Substitutions in a nanobody against a bacterial ACP dehydratase

The starting design is a nanobody (VHH) modelled with its three binding loops, the CDRs, against strands and adjoining loops of a bacterial ACP dehydratase. All structures and binding outcomes here are computed predictions, with nothing measured in an assay.

Target sequence: MSGLQDSTKSNSAGASLPLPARLLVPHRPPMLIIHQLLERNEDAALAEAIVPTEGIFLDSQAGLLPEYFIELMAQSIAAINGFDARKENRPPLIGYLVGIDNFSWIDRARPGETLQVSLKKTFEFQAVTIMEGRVIGPNGLVACGELKVWEEKE

Starting design: QVQLVESGGGLVQAGGSLRLSCAASGRTDSLNAMGWFRQAPGKEREFVAAINLFGGFTYYADSVKGRFTISRDNAKNTVYLQMNSLKPEDTAVYYCAASLTLLGGRDAGRYRYWGQGTQVTVSS

Predicted structure:
């Protein structure tokens, strides 16, 4: 298939949600831990994930590690970047997670449970964006934090 | 620990409009979604609309999409349902509901808190 002449097959149709995360982020199993992007508006987004039953985020003694939730929120932000780029018919911005503040792990997340990751932009100045993230499980809020990201602007 | 108080129900002619309000009080900081369900006599309670309180995403039953609008005022912990182009089929008791989660948001079983309901009657 010629990529030059076939751009119309995947462009504006790919702007509809939900979309699988593998279409939006470069991460792949076992590092890909979000399933799909469900919703996106001007300053907020909603992604979906399933708590892993094995792998690097599960410790034999401690169970699920707090780094899981940080990575979950970070990959959800990456999915936002991928979706916005897709919608605007441009390459994704290069971005880095440069910090997290006020991280809290509030409730249990059990392997195999479905989680929703809610993201809302609370600050933007030049290349820096702060996103408030909330991880929500079947019984309510599981984890939250403020993620600071740096993104190259066009 | 959360109380929901509906208002705005009543009698209206077909084609008319009505605005329902639902005020939440108590420990509202734990809520992630609010919504509306309705129940006509002899029928099961059905989903009408819901809103994600954090991101503001809205969801509608197909039967009301384009006619009803759910919105919120976070400063007042209040959710509204603007109902336009009302039909006799919209006649029901309308219940406000609130949830600790948005998972299964169309499913009444996912909502922990419920109001007492307000009657909406649409005459032909």
């Amino acid at each position: 298939m010629s990529g030059l002449q076939d751009s119309t097959k995947s462009n504006s149709a790919g702007a509809s949600l939900p979309l699988p995360a593998r279409l939006l982020v470069p991460h792949r199993p076992p590092m890909l831990i979000i399933h799909q992007l469900l919703e996106r508006n001007e300053d907020a987004a909603l992604a979906e994930a399933i708590v892993p039953t094995e792998g690097i985020f599960l410790d034999s003694q401690a169970g699920l590690l707090p780094e899981y939730f940080i990575e979950l929120m970070a990959q959800s932000i990456a999915a936002i970047n991928g979706f916005d780029a897709r919608k605007e018919n441009r390459p994704p911005l290069i971005g880095y997670l440069v910090g997290i503040d006020n991280f809290s792990w509030i409730d249990r997340a059990r392997p195999g449970e479905t989680l929703q990751v809610s993201l809302k932009k609370t600050f933007e100045f030049q290349a820096v964006t702060i996103m408030e993230g909330r991880v929500i499980g079947p019984n309510g809020l599981v984890a939250c934090g403020e993620l600071k990201v740096w993104e190259e602007k066009e | 620990q959360v109380q929901l108080v509906e208002s705005g129900g009543g009698l209206v002619q077909a084609g008319g409009s009505l605005r329902l309000s639902c005020a939440a009080s108590g420990r509202t900081d734990s809520l992630n979604a609010m919504g509306w369900f309705r129940q006509a006599p002899g029928k099961e309670r059905e989903f009408v609309a819901a809103i994600n309180l954090f991101g503001g995403f809205t969801y509608y039953a197909d039967s009301v999409k384009g006619r009803f609008t759910i919105s919120r005022d976070n400063a007042k912990n209040t959710v509204y349902l603007q109902m336009n182009s009302l039909k006799p089929e919209d006649t029901a008791v309308y219940y406000c509901a609130a949830s600790l989660t948005l998972l299964g948001g169309r499913d009444a079983g996912r909502y922990r808190y419920w109001g007492q309901g307000t009657q909406v009657t649409v005459s032909s």

Numbering runs sequentially along each chain, without an antibody scheme. In CDR1, Asn32 hydrogen bonds to target Arg134 and rests on Ile136. In CDR2, Phe54 lies across target Ser118, Leu119, Lys120, Glu132 and Arg134, and the Gly55 backbone bonds to target Asn41. Phe57 covers target Glu39, Arg40, Asn41, Ala44 and Ala45, with Tyr59 also against Glu39. In CDR3, Thr101 bonds to the backbone of target Gly137 and touches Pro138, while Leu103 meets target Thr114, Gln116, Gly137 and Pro138.

Trial 1 changes serine 30 to threonine and asparagine 52 to aspartate. Ser30 has no steady target contact, and Asn52 only grazes target Leu46 and Ser118. The pair yields a tighter predicted binder and is carried forward. Neither new residue holds a steady contact, but binder Tyr59 now reaches target Leu4 and Gln5, and binder Leu102 reaches Leu4. The benefit may be indirect and cannot be assigned to either substitution.

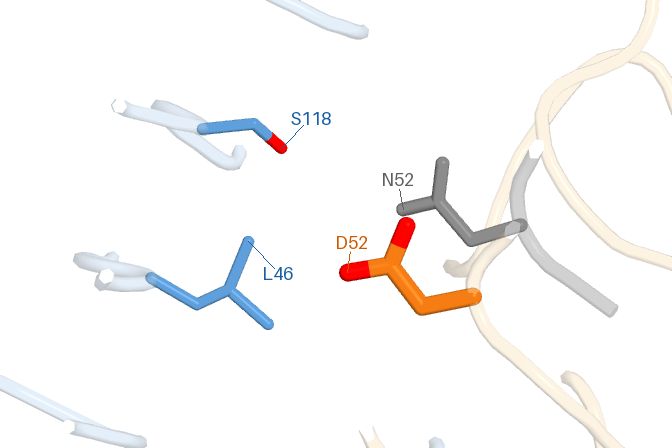
Asparagine 52 to aspartate near target Leu46 and Ser118, with the old side chain gray, the new one orange and target residues blue. Only one of the repeated predictions is pictured each time, with dashes for its possible hydrogen bonds; a bond that most other predictions lack is treated as absent in the text.

Trial 2 changes glycine 105, which brushes target Gly3 and Leu4, to threonine. The predicted call is better, and this becomes the best design so far. Thr105 has no lasting target contact. The contacts gained in trial 1 disappear, and binder Leu102 settles on target Ile136. Threonine allows fewer backbone shapes than glycine, so it may steady CDR3.

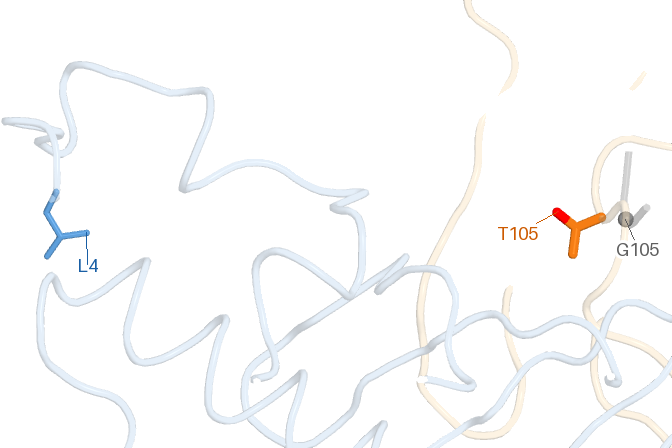
Glycine 105 to threonine, with target Leu4.

Trial 3 changes phenylalanine 57 to valine, replacing the ring that spans target Glu39, Arg40, Asn41, Ala44 and Ala45. This sharply reduces predicted binding. Val57 reaches only Glu39, and binder Tyr59 loses a hydrogen bond it makes to Glu39 in the best design so far. Valine is probably too short to cover the patch.

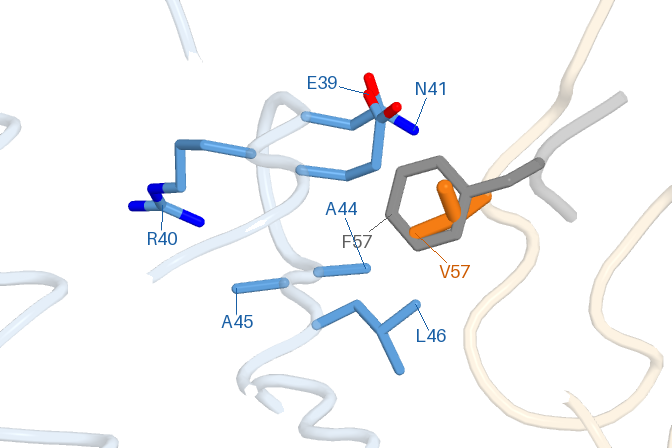
Phenylalanine 57 to valine, with target Glu39, Arg40, Asn41, Ala44 and Ala45.

Trial 4 changes leucine 102, which rests on target Ile136, to tyrosine. The result is a much looser predicted binder. Tyr102 bonds to the backbone of target Thr114 and lies against Thr114, Gln116, Gly137 and Pro138, the surface that binder Leu103 uses. Leu103 loses target Gly137, and both position 102 and binder Asn32 lose Ile136. The ring seems to crowd its neighbour while giving up a useful hydrophobic contact.

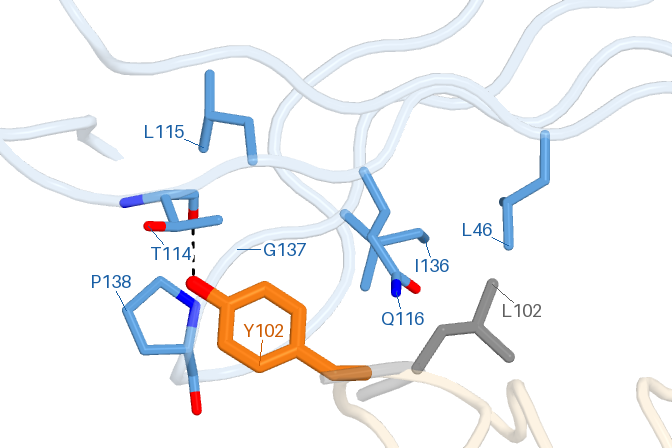
Leucine 102 to tyrosine, with target Thr114, Gln116, Ile136, Gly137 and Pro138.

Trial 5 changes phenylalanine 57 to tyrosine and threonine 101 to serine. Phe57 covers the target patch from Glu39 to Ala45, and Thr101 holds target Gly137 and Pro138. The predicted call is far worse. Tyr57 bonds to the backbone of target Ala44 and Ala45 but loses Arg40. Ser101 keeps threonine's contacts, although binder Leu103 leaves Gly137. Either substitution could be responsible.

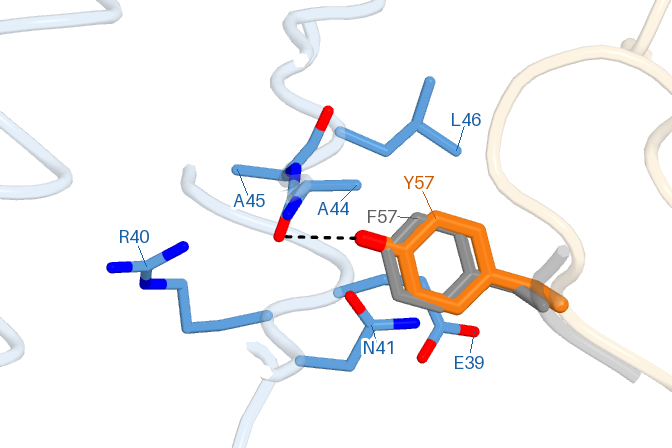
Phenylalanine 57 to tyrosine, with target Glu39, Arg40, Asn41, Ala44 and Ala45.

Trial 6 changes phenylalanine 57 to leucine and leucine 102 to threonine. The old residues sit on the target's Glu39 patch and Ile136, respectively. Together the substitutions greatly reduce predicted binding. Leu57 touches only target Glu39 and Asn41, while Thr102 bonds to target Gln116 and leaves Ile136 to binder Leu103. Binder Gly55 and Tyr59 lose their hydrogen bonds, which suggests a poorer seat for CDR2. Binder Arg72 moves away from the like charge of target Lys120, but any relief is not enough.

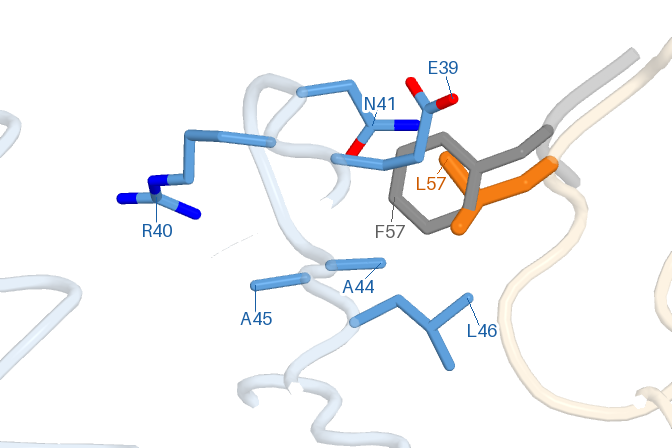
Phenylalanine 57 to leucine, with target Glu39, Arg40, Asn41, Ala44 and Ala45.

Trial 7 changes leucine 100 to valine and threonine 101 to isoleucine. Leu100 touches target Asn139, and Thr101 bonds to the target's Gly137 backbone beside Pro138. The pair yields a far looser predicted binder. Val100 meets target Gly140 instead, and Ile101 keeps Pro138 but has no hydroxyl for the bond. Binder Leu103 also loses Gly137 and Pro138. The missing bond may unseat CDR3, though the two substitutions are not separated.

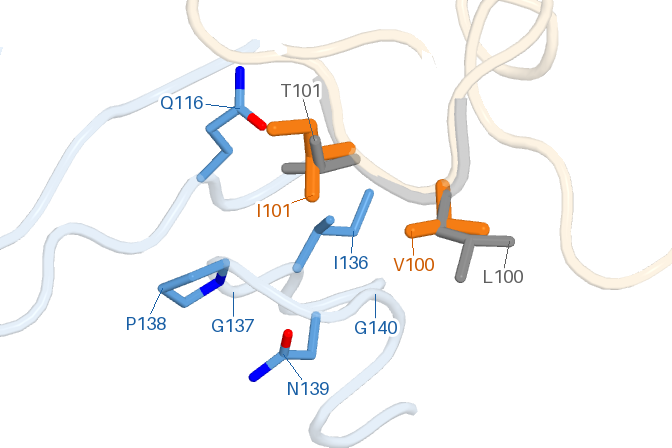
Threonine 101 to isoleucine and leucine 100 to valine, with target Gly137, Pro138, Asn139 and Gly140.

Trial 8 changes phenylalanine 54 to leucine and tyrosine 59 to tryptophan. Phe54 spreads over target Ser118, Leu119, Lys120, Glu132 and Arg134, with a backbone bond to Lys120, while Tyr59 leans on and bonds to target Glu39. The predicted call is worse. Leu54 keeps only side-on contact with Lys120 and Arg134, and Trp59 hardly reaches Glu39. Less coverage and the lost hydrogen bonds could both contribute.

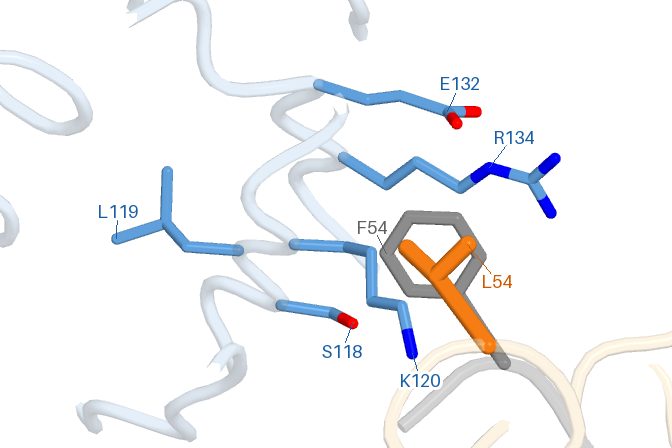
Phenylalanine 54 to leucine, with target Ser118, Leu119, Lys120, Glu132 and Arg134.

Trial 9 changes aspartate 52, in faint contact with target Ser118, to tyrosine. This sharply reduces predicted binding. The variant has no reliable modelled placement, so its contacts cannot be read. A large ring may not fit where the small aspartate sits.

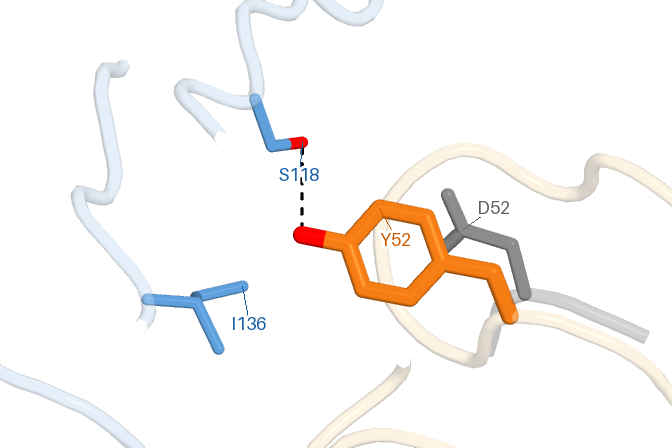
Aspartate 52 to tyrosine, with target Ser118 and Ile136.

Trial 10 changes phenylalanine 54 to isoleucine and leucine 102 to phenylalanine. Phe54 lies on the target strands around Lys120 and Arg134, and Leu102 on target Ile136. The result is a much looser predicted binder whose position is uncertain. Removing a flat ring at one site or adding bulk at the other could disturb the fit, but no contacts are available to decide.

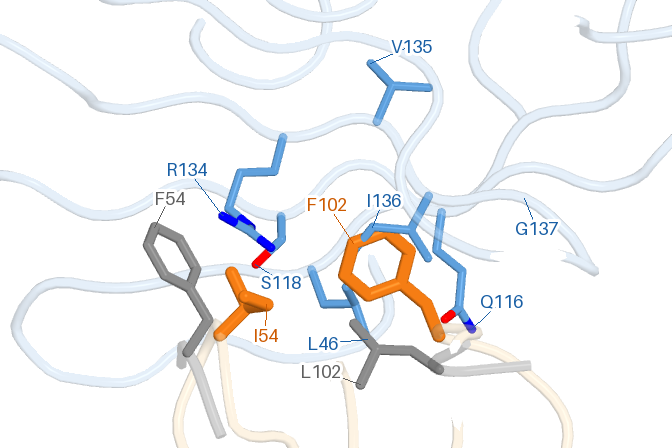
Leucine 102 to phenylalanine and phenylalanine 54 to isoleucine, laid onto the earlier design's pose, with target Ser118, Arg134 and Ile136.

Trial 11 changes phenylalanine 57 to leucine and leucine 102 to methionine, at the contacts with the target's Glu39 patch and Ile136. The predicted call is far worse. Leu57 now reaches target Glu39, Asn41, Ala44 and Ala45, but not Arg40. Met102 leaves Ile136, and its backbone bonds to target Gln116. As in trial 6, binder Gly55 and Tyr59 lose their hydrogen bonds, so hydrophobic character alone does not seem to preserve these sites.

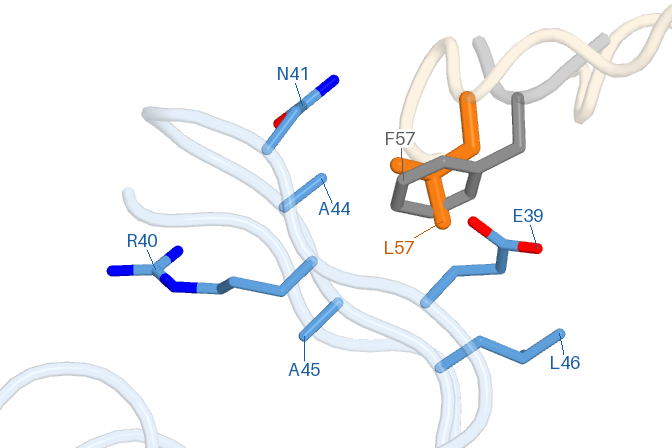
Phenylalanine 57 to leucine, with target Glu39, Arg40, Asn41, Ala44 and Ala45.

Trial 12 changes phenylalanine 57 to tyrosine alone, adding a hydroxyl to the ring that covers the target from Glu39 to Ala45. This greatly reduces predicted binding. Tyr57 again bonds to the backbone of target Ala44 and Ala45 and loses Arg40, while binder Tyr59 stops leaning on Glu39. Accommodating the hydroxyl may shift the ring at a cost the new bonds do not repay. This substitution could account for trial 5, leaving the effect of Ser101 unknown.

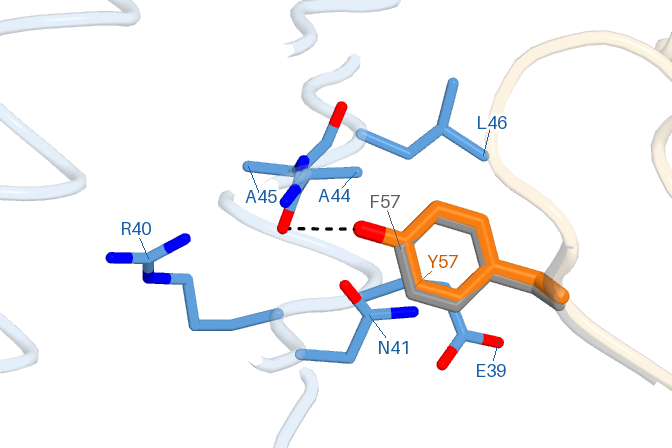
Phenylalanine 57 to tyrosine, with target Glu39, Arg40, Asn41, Ala44 and Ala45.

Trial 13 changes phenylalanine 57 to histidine and tyrosine 59 to arginine. Both old rings touch target Glu39, and Tyr59 also bonds to it. The pair yields a far looser predicted binder, with no dependable docked arrangement. Arginine could in principle pair with Glu39, but nothing here shows such a salt bridge forming.

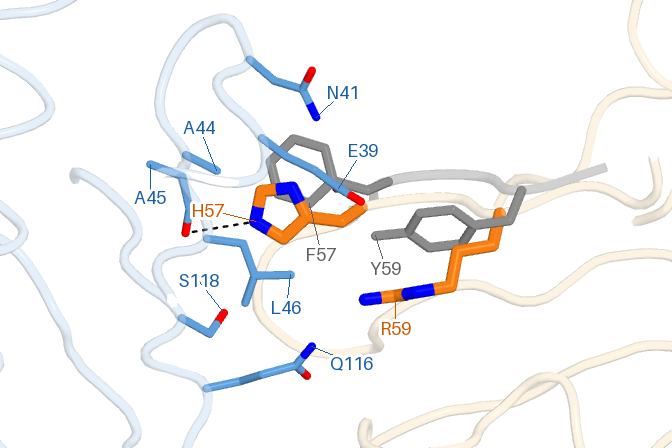
Phenylalanine 57 to histidine and tyrosine 59 to arginine, with target Glu39, Asn41, Ala44 and Ala45.

Trial 14 changes phenylalanine 54 to methionine and phenylalanine 57 to tyrosine. The old rings cover the target patches around Lys120 and Glu39, respectively. The predicted call is far worse. Met54 keeps target Lys120, Glu132 and Arg134, including the backbone bond, but loses Ser118 and Leu119. Tyr57 sits as before, and binder Tyr59 lets go of Glu39 entirely. Since Tyr57 is costly alone, methionine's share is unclear.

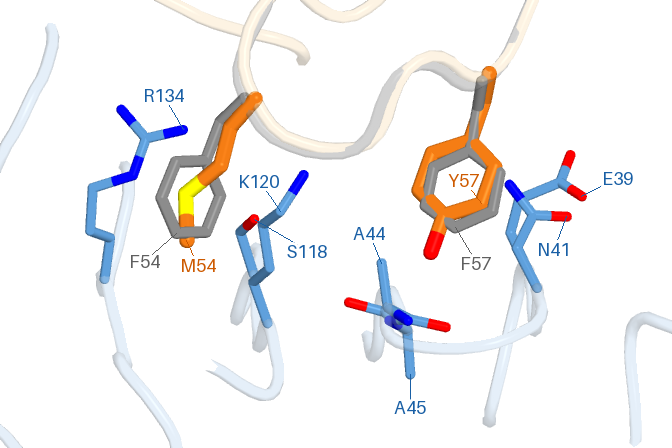
Phenylalanine 57 to tyrosine and phenylalanine 54 to methionine, with target Glu39, Ala44, Ala45, Lys120 and Arg134.

Trial 15 changes phenylalanine 57 to histidine alone, again on the target patch from Glu39 to Ala45. This sharply reduces predicted binding. His57 touches target Glu39, Asn41 and Ala44 and bonds to Asn41, but misses Arg40 and Ala45. Binder Tyr59 loses its bond to Glu39. A smaller, more polar ring apparently cannot replace phenylalanine's coverage.

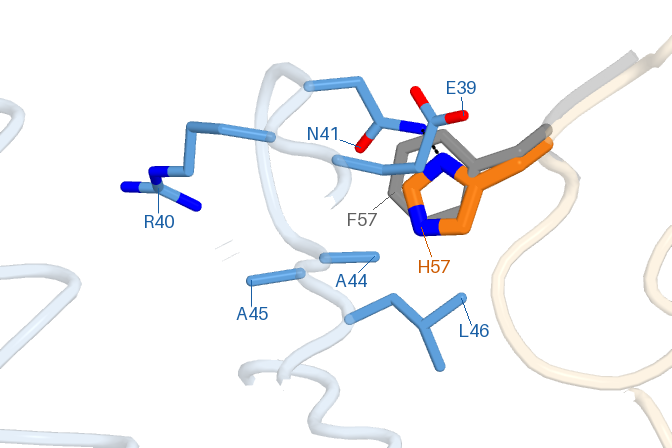
Phenylalanine 57 to histidine, with target Glu39, Arg40, Asn41, Ala44 and Ala45.

Trial 16 changes aspartate 52 to glutamate and phenylalanine 54 to tyrosine. Asp52 skims target Ser118, and Phe54 lies over the strands from there to Arg134. The result is a much looser predicted binder that cannot be placed with confidence. Both side chains grow, so crowding is plausible, though neither can be singled out.

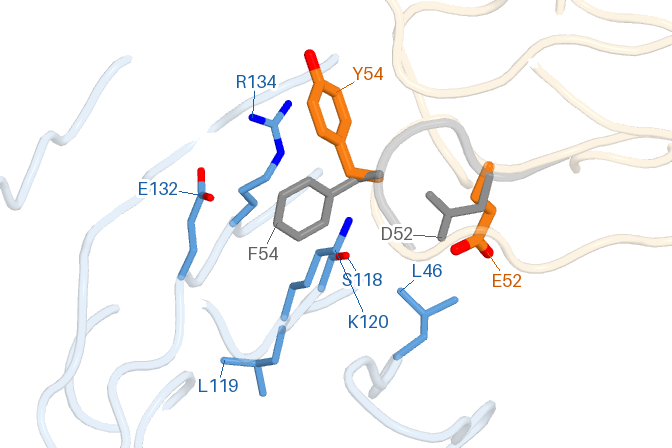
Phenylalanine 54 to tyrosine and aspartate 52 to glutamate, laid onto the earlier design's pose, with target Ser118, Lys120, Glu132 and Arg134.

Trial 17 changes phenylalanine 57 to aspartate and leucine 103 to glutamine. Phe57 covers the target's Glu39 patch, and Leu103 meets target Thr114, Gln116, Gly137 and Pro138. The predicted call is far worse, and the binding geometry is unresolved. Both substitutions make a hydrophobic contact polar, and aspartate may also be repelled by Glu39.

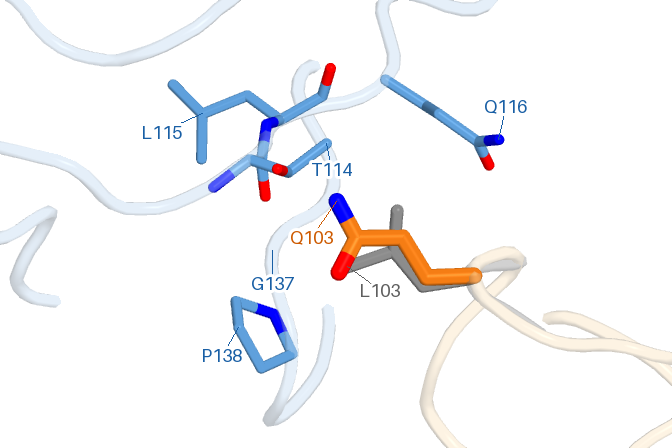
Leucine 103 to glutamine, laid onto the earlier design's pose, with target Thr114, Gln116, Gly137 and Pro138.

Trial 18 changes phenylalanine 57 to leucine and threonine 101 to leucine. Phe57 spans the target's Glu39 patch, and Thr101 bonds to the target's Gly137 backbone. The pair greatly reduces predicted binding and leaves no trustworthy model of the complex. Losing the ring, the hydroxyl or both may be the cause.

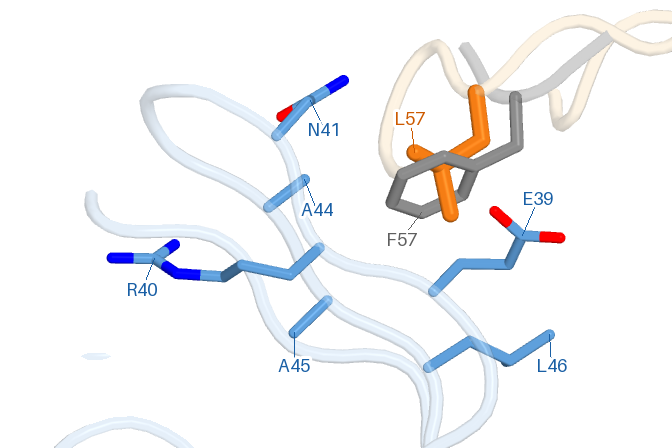
Phenylalanine 57 to leucine, with target Glu39, Arg40, Asn41, Ala44 and Ala45.

The best design overall comes from trial 2 and carries serine 30 to threonine, asparagine 52 to aspartate and glycine 105 to threonine. It is predicted to bind far better than the start, with a confidently modelled interface.

Final design: QVQLVESGGGLVQAGGSLRLSCAASGRTDTLNAMGWFRQAPGKEREFVAAIDLFGGFTYYADSVKGRFTISRDNAKNTVYLQMNSLKPEDTAVYYCAASLTLLGTRDAGRYRYWGQGTQVTVSS

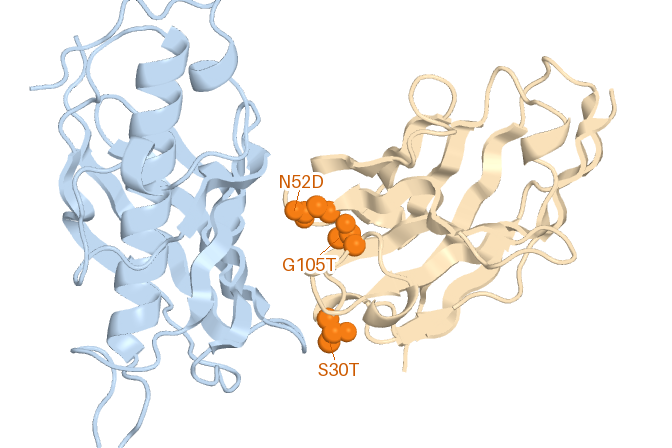
The final complex, with the target pale blue, the binder pale orange and the side chains that differ from the start as orange spheres.

The predictions favor phenylalanine at binder position 57 most clearly. Its nonpolar ring covers target Glu39, Arg40, Asn41, Ala44 and Ala45, and valine, histidine and tyrosine each do far worse alone, even when they add hydrogen bonds. They also favor keeping Phe54 across the strands around target Lys120 and Arg134, and Tyr59 for its bond to Glu39, although those positions are changed only in pairs. Binder Asn32 and the Gly55 backbone supply bonds to target Arg134 and Asn41.

In CDR3, the favored arrangement is a small hydroxyl side chain at 101 for the target's Gly137 backbone, with Leu102 on target Ile136, Leu103 beside target Gln116 and Pro138, and Leu100 on target Asn139. Of these positions, only 102 is changed in isolation.

The predictions argue against a bulky ring at binder positions 52 or 102, and against trading broad hydrophobic contact for a new hydrogen bond. The computed gains come from modest substitutions at positions with little direct target contact, which leave the main contacting side chains in place.